# Side-chain replacements in a nanobody against the flavin reductase RutF

The target was RutF, a Micromonospora NADH-FMN oxidoreductase of the flavin reductase (DIM6/NTAB) family.

Target sequence, possibly a single domain: MDEDDLSVPHRPDTGWLCADCARPWPCPIFRGRLRILYHRESDKLVTFMEHFRERAAEELTDLSPAEIEARFLGWISDPPPRRRLRSI

Starting nanobody, numbered sequentially along the chain: QVQLQESGGGLVQAGGSLRLSCAASERIFSFMDVGWFRQAPGREREFLAQINGGGTRIYYAESVKDRTTISRDNAKNTVYLEMNNLNADDTGIYFCAASFFFRIGRSDRYDYWGQGTQVTVSS

Folding the sequences together gives this model.
Amino acid sequence: MDEDDLSVPHRPDTGWLCADCARPWPCPIFRGRLRILYHRESDKLVTFMEHFRERAAEELTDLSPAEIEARFLGWISDPPPRRRLRSI
Amino acid sequence: QVQLQESGGGLVQAGGSLRLSCAASERIFSFMDVGWFRQAPGREREFLAQINGGGTRIYYAESVKDRTTISRDNAKNTVYLEMNNLNADDTGIYFCAASFFFRIGRSDRYDYWGQGTQVTVSS
């Protein structure tokens, strides 16, 4: 199953890993899909991810609140991964 | 924030049919599993059916599978429940719920819930 295939949902498993790629959820692929879906609507993306941050804080008790916030919300303000475009 | 709204409830004659709709406020809904539940007075909430985001994986509670159909139209951001041959035991409040979690029929695993729509089956 191709990780970039839109039929692959990249949803969290019960341990909050991506069920398809095993990376911490939200995985890089799902983050990219969310940025596209919520283009120009970052306040709605924050609201959507806050729901999961709250649930994860209850279930991932070995992570600090700061670690949970960074994982679920901190990536939203970061620029998306992209091809190298720099010139010298 | 995904908001869900059920519609299509009301009074139905015994032997009749219902068609309920669950409309969502956000396009992310098309990636979610959506389930239908019902609750009769004095009883626990009962799972009826679930459909995945792509519409390719459908599950029915055994008690209703012979007269129930779940479907979705992602272009309309809506999931449907049709149930035929209704009887008095089908009276109750019908809820839709949506989740990313990979669970079937577990109400504690749904992230978003509608307010419910009343269905009353008269004799």

All structures here were computed, and every outcome is a prediction from a modeled interface, not a measurement.

1. The first trial changed binder isoleucine 28 to leucine and tyrosine 112 to lysine. In CDR1, Ile28 had rested against target Leu37 and Phe48; in CDR3, Tyr112 had lain against target His51. The variant underperformed its parent, the best design so far, in silico. It could not be placed reliably on the target, leaving the responsible replacement unclear.

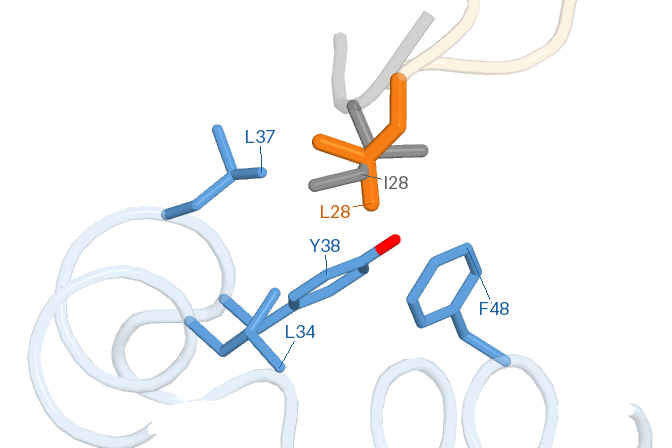
Isoleucine 28 to leucine near target Leu37 and Phe48, with the old side chain gray, the new one orange and target residues blue. Throughout, dashed lines are the polar contacts of just the one model drawn; only those that persist from model to model count as bonds in the text.

2. Binder phenylalanine 101 to valine was paired with tyrosine 112 to aspartate. In CDR3, Phe101 had contacted target Pro12, Trp16, Phe52 and Arg55, while Tyr112 met His51. In silico, the pair underperformed. No dependable binding mode emerged, perhaps because removing both rings sacrificed too much contact surface.

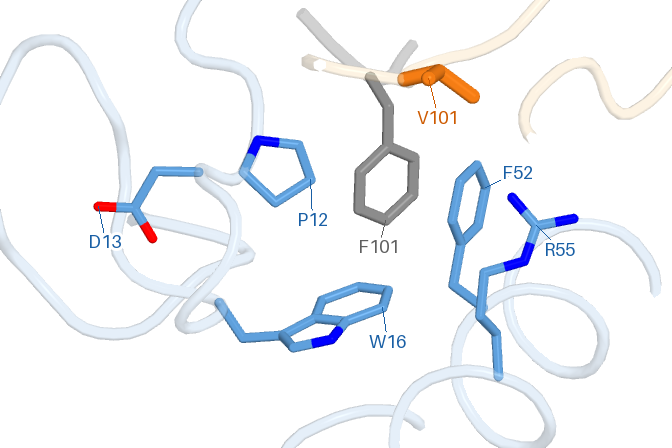
Phenylalanine 101 to valine, with target Pro12, Trp16, Phe52 and Arg55.

3. In CDR3, phenylalanine 102 went to valine and arginine 103 to glutamine. The former had leaned on target Arg11, and the latter only grazed target Thr14. This design outperformed in silico and became the parent. Val102 retained the Arg11 contact and formed a main-chain hydrogen bond with target Pro12, while Gln103 made no lasting contact. Backbone pairing or reduced positive charge may have helped.

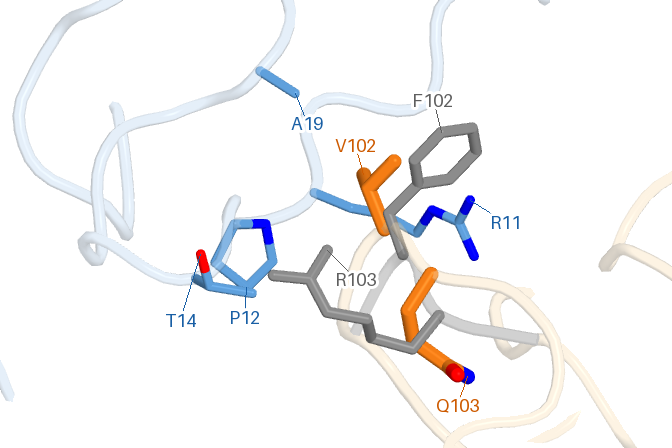
Phenylalanine 102 to valine and arginine 103 to glutamine, with target Arg11, Pro12 and Thr14.

4. This trial combined binder phenylalanine 100 to leucine with tyrosine 112 to lysine. Phe100, in CDR3, had nestled among target Arg11, Pro12, Trp25, Phe30 and Phe52; Tyr112 had skimmed target Phe48, His51 and Phe52. The combination underperformed in silico. Leu100 contacted target Trp25, Phe30, Phe48 and Phe52, but Lys112 hardly reached His51, and binder Asp111 lost its hydrogen bond to that histidine, a possible cost.

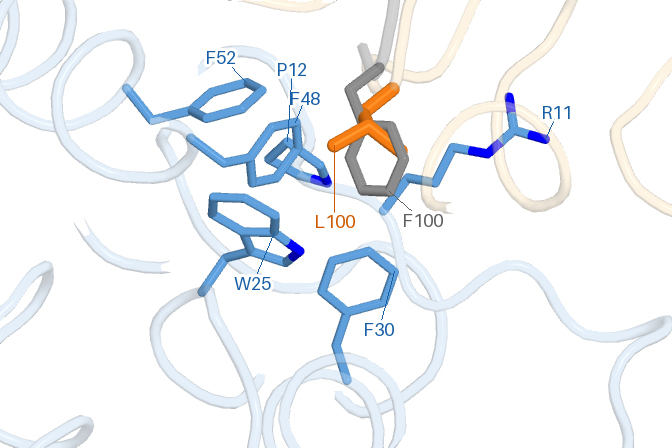
Phenylalanine 100 to leucine, with target Trp25, Phe30, Phe48 and Phe52.

5. Binder isoleucine 28 to aspartate altered the residue resting on target Leu37 and Phe48. The result underperformed the parent badly in silico, with no trustworthy placement. A carboxylate is costly to strip of water, and these nonpolar neighbors probably offered nothing in return.

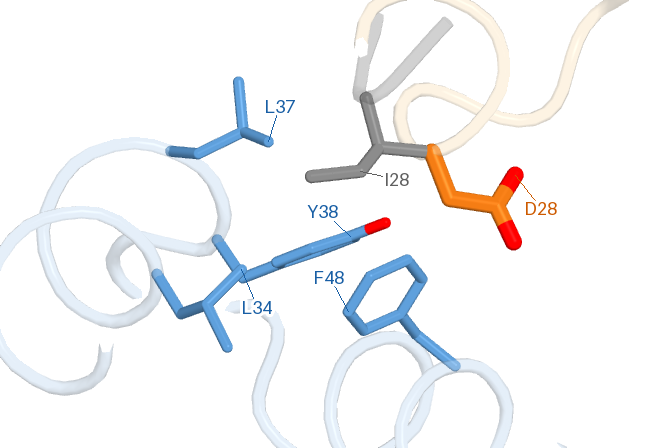
Isoleucine 28 to aspartate, with target Leu37 and Phe48.

6. Next came aspartate 33 to glutamate in CDR1 and serine 99 to aspartate in CDR3. Asp33 had formed a salt bridge with target Arg11, which Ser99 only brushed. Together they underperformed in silico, and the complex was uncertain. A longer acid may have fitted the bridge poorly, or the neighboring acids may have repelled each other.

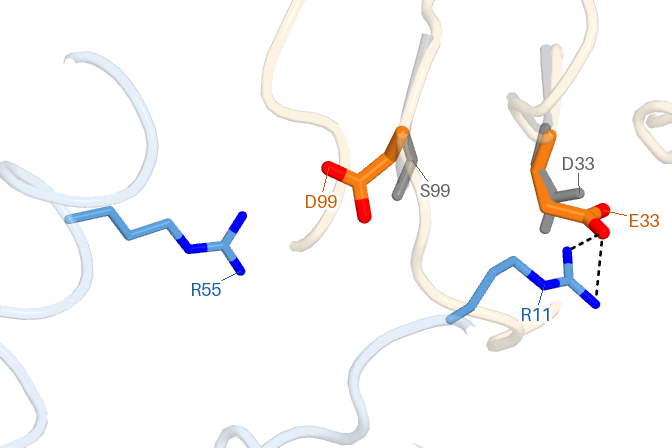
Aspartate 33 to glutamate and serine 99 to aspartate, with target Arg11 and Arg55.

7. Glutamate 26 to serine in CDR1 accompanied aspartate 108 to glutamate in CDR3. Glu26 had lightly touched target Tyr38 and Lys44, and Asp108 had made a backbone hydrogen bond to target Arg55. The variant underperformed in silico. Without a credible model of the complex, the cause remained unresolved.

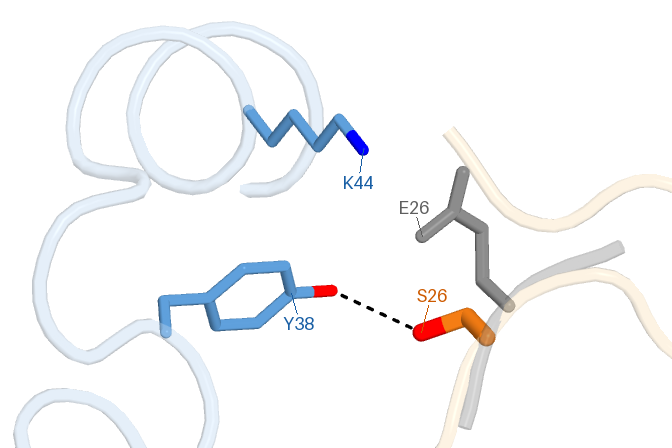
Glutamate 26 to serine, with target Tyr38 and Lys44.

8. Binder phenylalanine 100 to leucine was tested alone, at the site lined by target Arg11, Pro12, Trp25, Phe30 and Phe52. It outperformed by a wide margin in silico and was carried forward. Leu100 gave up Pro12 but reached target Phe48. Binder Met32 also met Phe48, and binder Arg109 hydrogen-bonded to the target's Thr14 backbone. Leucine probably fitted this aromatic pocket better than a rigid ring. Because trial 4 had the same parent, its setback pointed to Lys112.

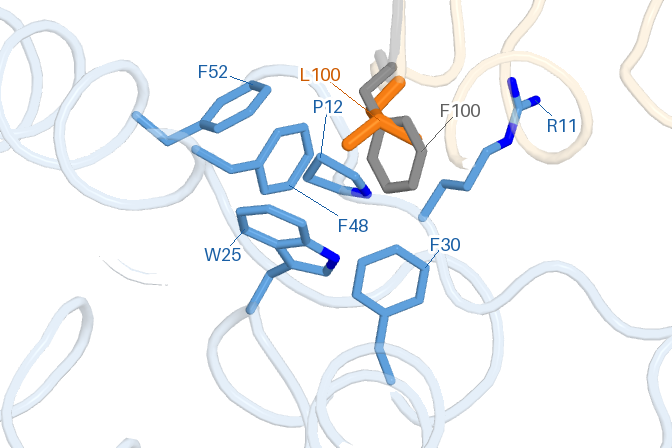
Phenylalanine 100 to leucine, with target Arg11, Trp25, Phe30, Phe48 and Phe52.

9. Binder leucine 100 to phenylalanine was coupled with aspartate 111 to glycine. Leu100 had filled the aromatic pocket, while Asp111, in CDR3, had hydrogen-bonded to target His51 and formed a salt bridge with target Arg55. In silico, this design underperformed severely and found no reliable position. Undoing the previous gain and deleting a polar anchor probably both mattered.

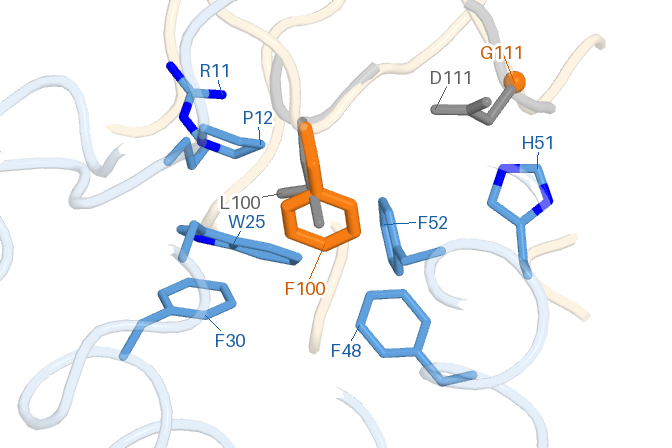
Leucine 100 to phenylalanine and aspartate 111 to glycine, with target Trp25, Phe30, His51 and Phe52.

10. The replacements were arginine 27 to histidine in CDR1 and phenylalanine 101 to glutamate in CDR3. Arg27 had touched target Leu37, and Phe101 target Pro12, Trp16, Phe52 and Arg55. They underperformed in silico. His27 kept Leu37, while Glu101 met target Thr14 and bridged to Arg55. That bridge apparently could not offset the lost ring packing and the lost hydrogen bonds from binder Asp108 and Arg109, though His27 may have contributed.

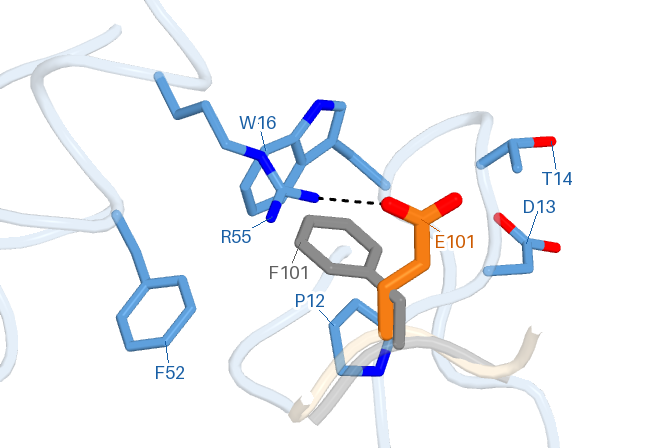
Phenylalanine 101 to glutamate, with target Pro12, Thr14, Trp16 and Arg55.

11. Binder phenylalanine 101 to glutamine came with valine 102 to proline. Phe101 had the same partners as before; Val102 had contacted target Arg11 and Ala19 and paired with the Pro12 backbone. This variant underperformed in silico. Gln101 retained target Pro12 and Trp16 and hydrogen-bonded to Arg55 and the Asp13 backbone, but Pro102 kept only Arg11. Proline lacks an amide hydrogen, which probably explained the missing backbone bond.

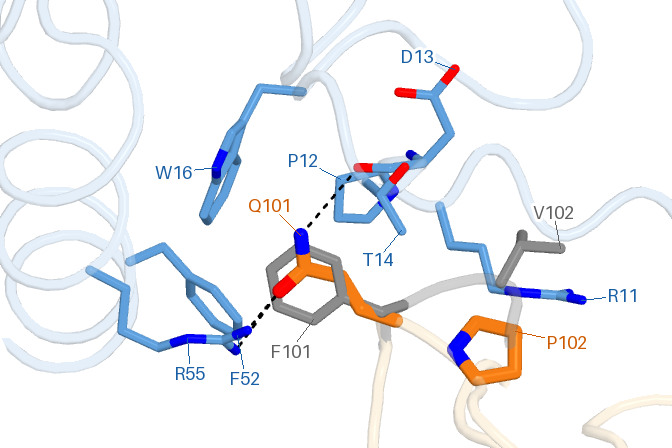
Phenylalanine 101 to glutamine and valine 102 to proline, with target Arg11, Pro12, Asp13, Trp16 and Arg55.

12. Binder serine 99 to glutamate joined tyrosine 112 to valine. Ser99 had grazed target Arg11, and Tyr112 had lain against target His51. The in silico result was a large underperformance. Glu99 bridged to target Arg55, but Val112 had no stable contact, and binder Met32 left target Phe48. Losing the ring beside His51 may have outweighed the new charge pair.

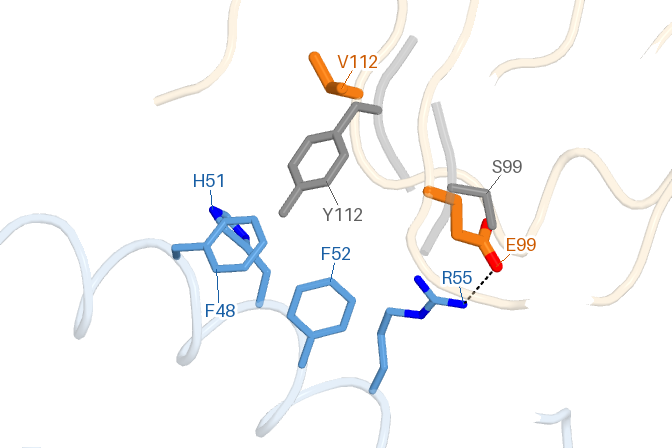
Tyrosine 112 to valine and serine 99 to glutamate, with target Phe48, His51 and Arg55.

13. Binder isoleucine 28 went to valine, and CDR3 arginine 109 to leucine. Ile28 had rested on target Leu37 and Phe48. Arg109 had engaged target Thr14 and Glu59 but sat close to the similarly charged Arg55. Outperforming in silico, this design became the parent. Val28 preserved its predecessor's contacts, and Leu109 touched only Thr14. Relief of repulsion was a plausible benefit, although neither replacement was tested alone.

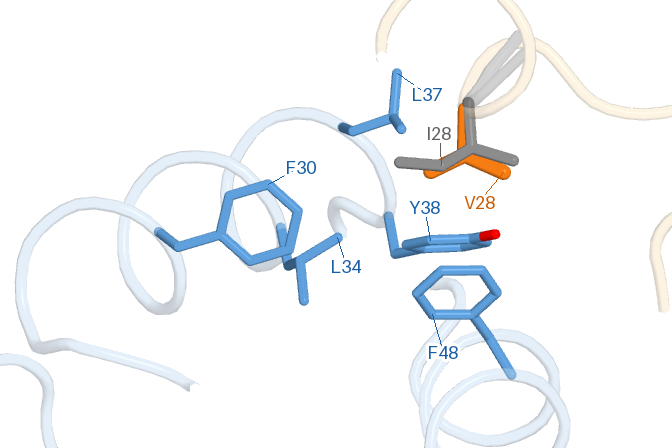
Isoleucine 28 to valine, with target Leu37 and Phe48.

14. Binder phenylalanine 101 to tyrosine was tried with aspartate 111 to arginine. Phe101 had contacted target Pro12, Trp16 and Arg55, and Asp111 had held target His51 and Arg55. The pair underperformed heavily in silico and yielded no convincing complex. Reversing the charge opposite Arg55 seemed the likelier cause, though the added hydroxyl could not be excluded.

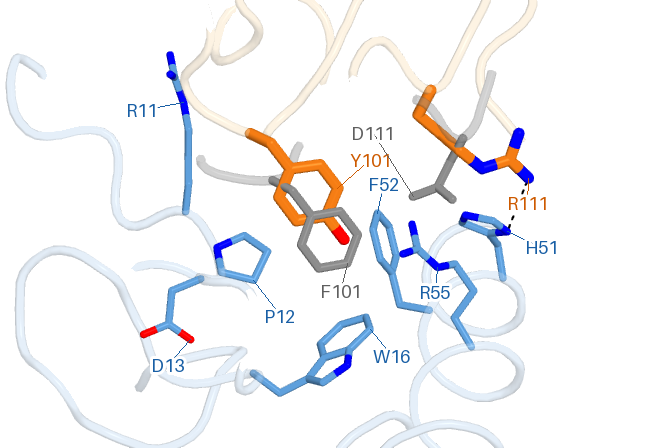
Phenylalanine 101 to tyrosine and aspartate 111 to arginine, with target Trp16, His51 and Arg55.

15. Binder leucine 109 to aspartate changed a residue lying against target Thr14. In silico, it greatly underperformed. Asp109 merely skimmed target Arg55, binder Val102 lost target Arg11, and binder Asp108 lost its backbone bond to Arg55. An acid without a firm partner may have unsettled the loop.

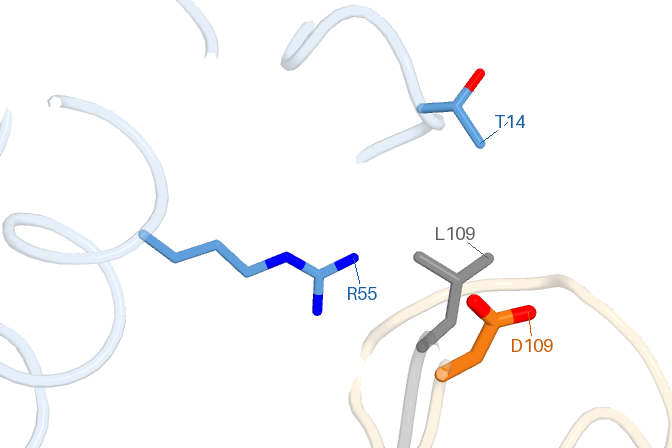
Leucine 109 to aspartate, with target Thr14 and Arg55.

16. Binder phenylalanine 101 to lysine replaced the ring touching target Pro12, Trp16 and Arg55. The variant underperformed by a large margin in silico. Lys101 lay along target Pro12, Thr14 and Trp16 and bridged to Glu59, but its charge approached Arg55. That repulsion, with the loss of binder Asp108's backbone bond, may have outweighed the bridge.

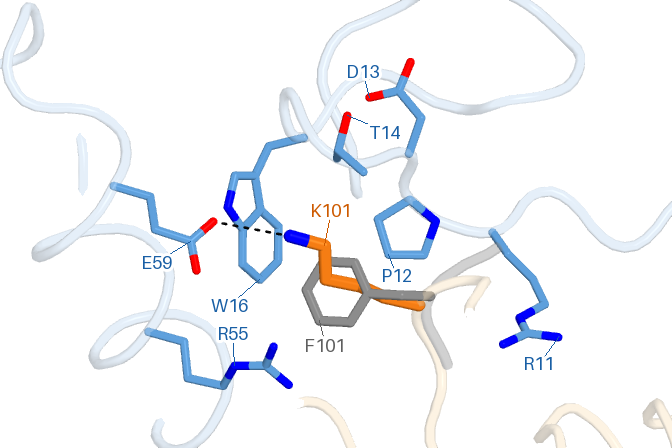
Phenylalanine 101 to lysine, with target Pro12, Trp16, Arg55 and Glu59.

17. Binder glutamine 103 to valine involved a residue with no persistent target contact. It underperformed sharply in silico. Val103 made none either, so direct contacts did not explain the result. Binder Leu100 lost target Arg11 and binder Asp108 its bond to target Arg55, hinting at altered loop shape.

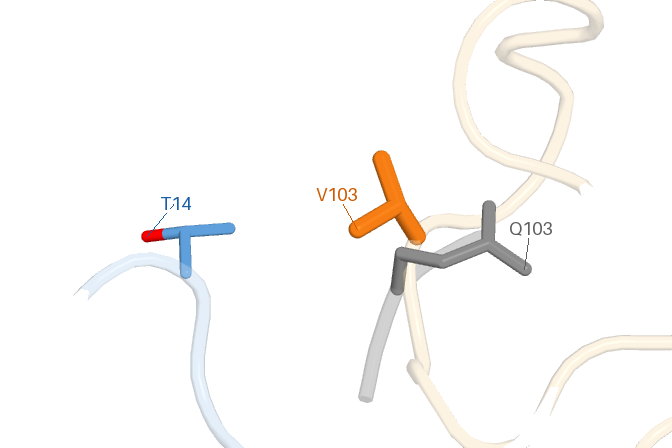
Glutamine 103 to valine, with target Thr14.

18. Binder serine 99 to isoleucine was combined with phenylalanine 101 to lysine. Ser99 had brushed target Arg11, and Phe101 had contacted target Pro12, Trp16 and Arg55. This combination outperformed the parent in silico and was kept. Lys101 again bridged to target Glu59, now without crowding Arg55, and made hydrogen bonds involving its own backbone with target Arg11 and the target's backbone at Thr14. Ile99 scarcely touched Arg11, yet it was the only difference from trial 16, so it may have reshaped CDR3 to accommodate lysine.

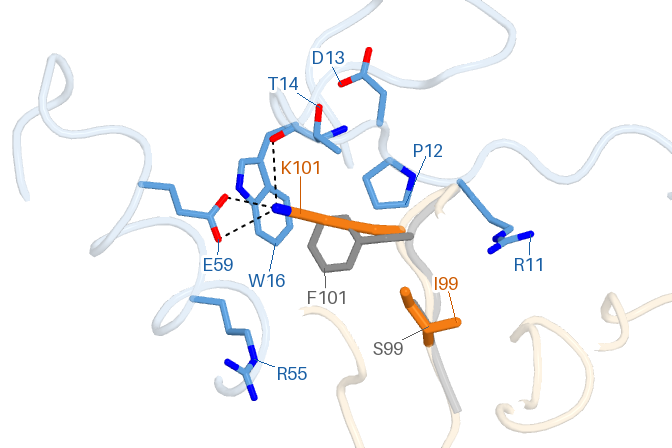
Phenylalanine 101 to lysine and serine 99 to isoleucine, with target Arg11, Thr14, Arg55 and Glu59.

The design from trial 18 was the overall best, far outperforming the start in silico with a confidently modeled interface. It carried Val28, Ile99, Leu100, Lys101, Val102, Gln103 and Leu109.

Final sequence: QVQLQESGGGLVQAGGSLRLSCAASERVFSFMDVGWFRQAPGREREFLAQINGGGTRIYYAESVKDRTTISRDNAKNTVYLEMNNLNADDTGIYFCAAILKVQIGRSDLYDYWGQGTQVTVSS

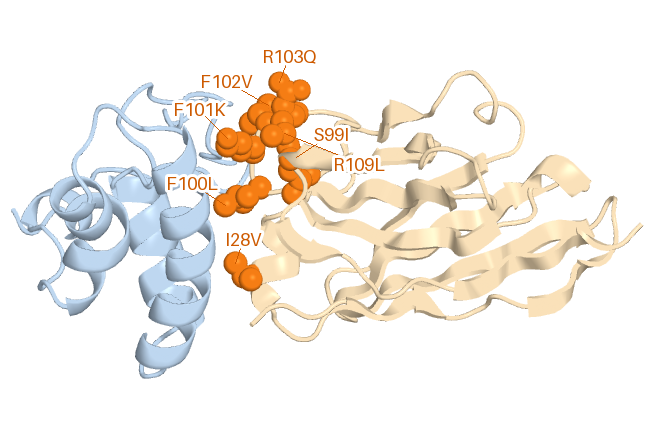
The final complex, with the target pale blue, the binder pale orange and side chains differing from the start as orange spheres.

Against this target, the predictions favored nonpolar CDR1 side chains, such as Val28 and Phe31, on the helical patch around target Leu37, and leucine over phenylalanine at binder position 100, among target Trp25, Phe30 and Phe52. Along the target's Arg11 to Thr14 loop, the favored designs kept Asp33's salt bridge and Val102's backbone pairing. At target His51 and Arg55, they kept acidic Asp111 and aromatic Tyr112. Binder position 101 suited phenylalanine, or lysine reaching target Glu59 when accompanied by Ile99. Several of these preferences rested on paired replacements and remained tentative.

The predictions argued against aspartate at binder positions 28 and 109, valine at 103 and lysine at 112, and less directly against proline at 102 and positive charge close to target Arg55. A new salt bridge was not enough to improve predicted binding when nearby packing or backbone hydrogen bonds were lost.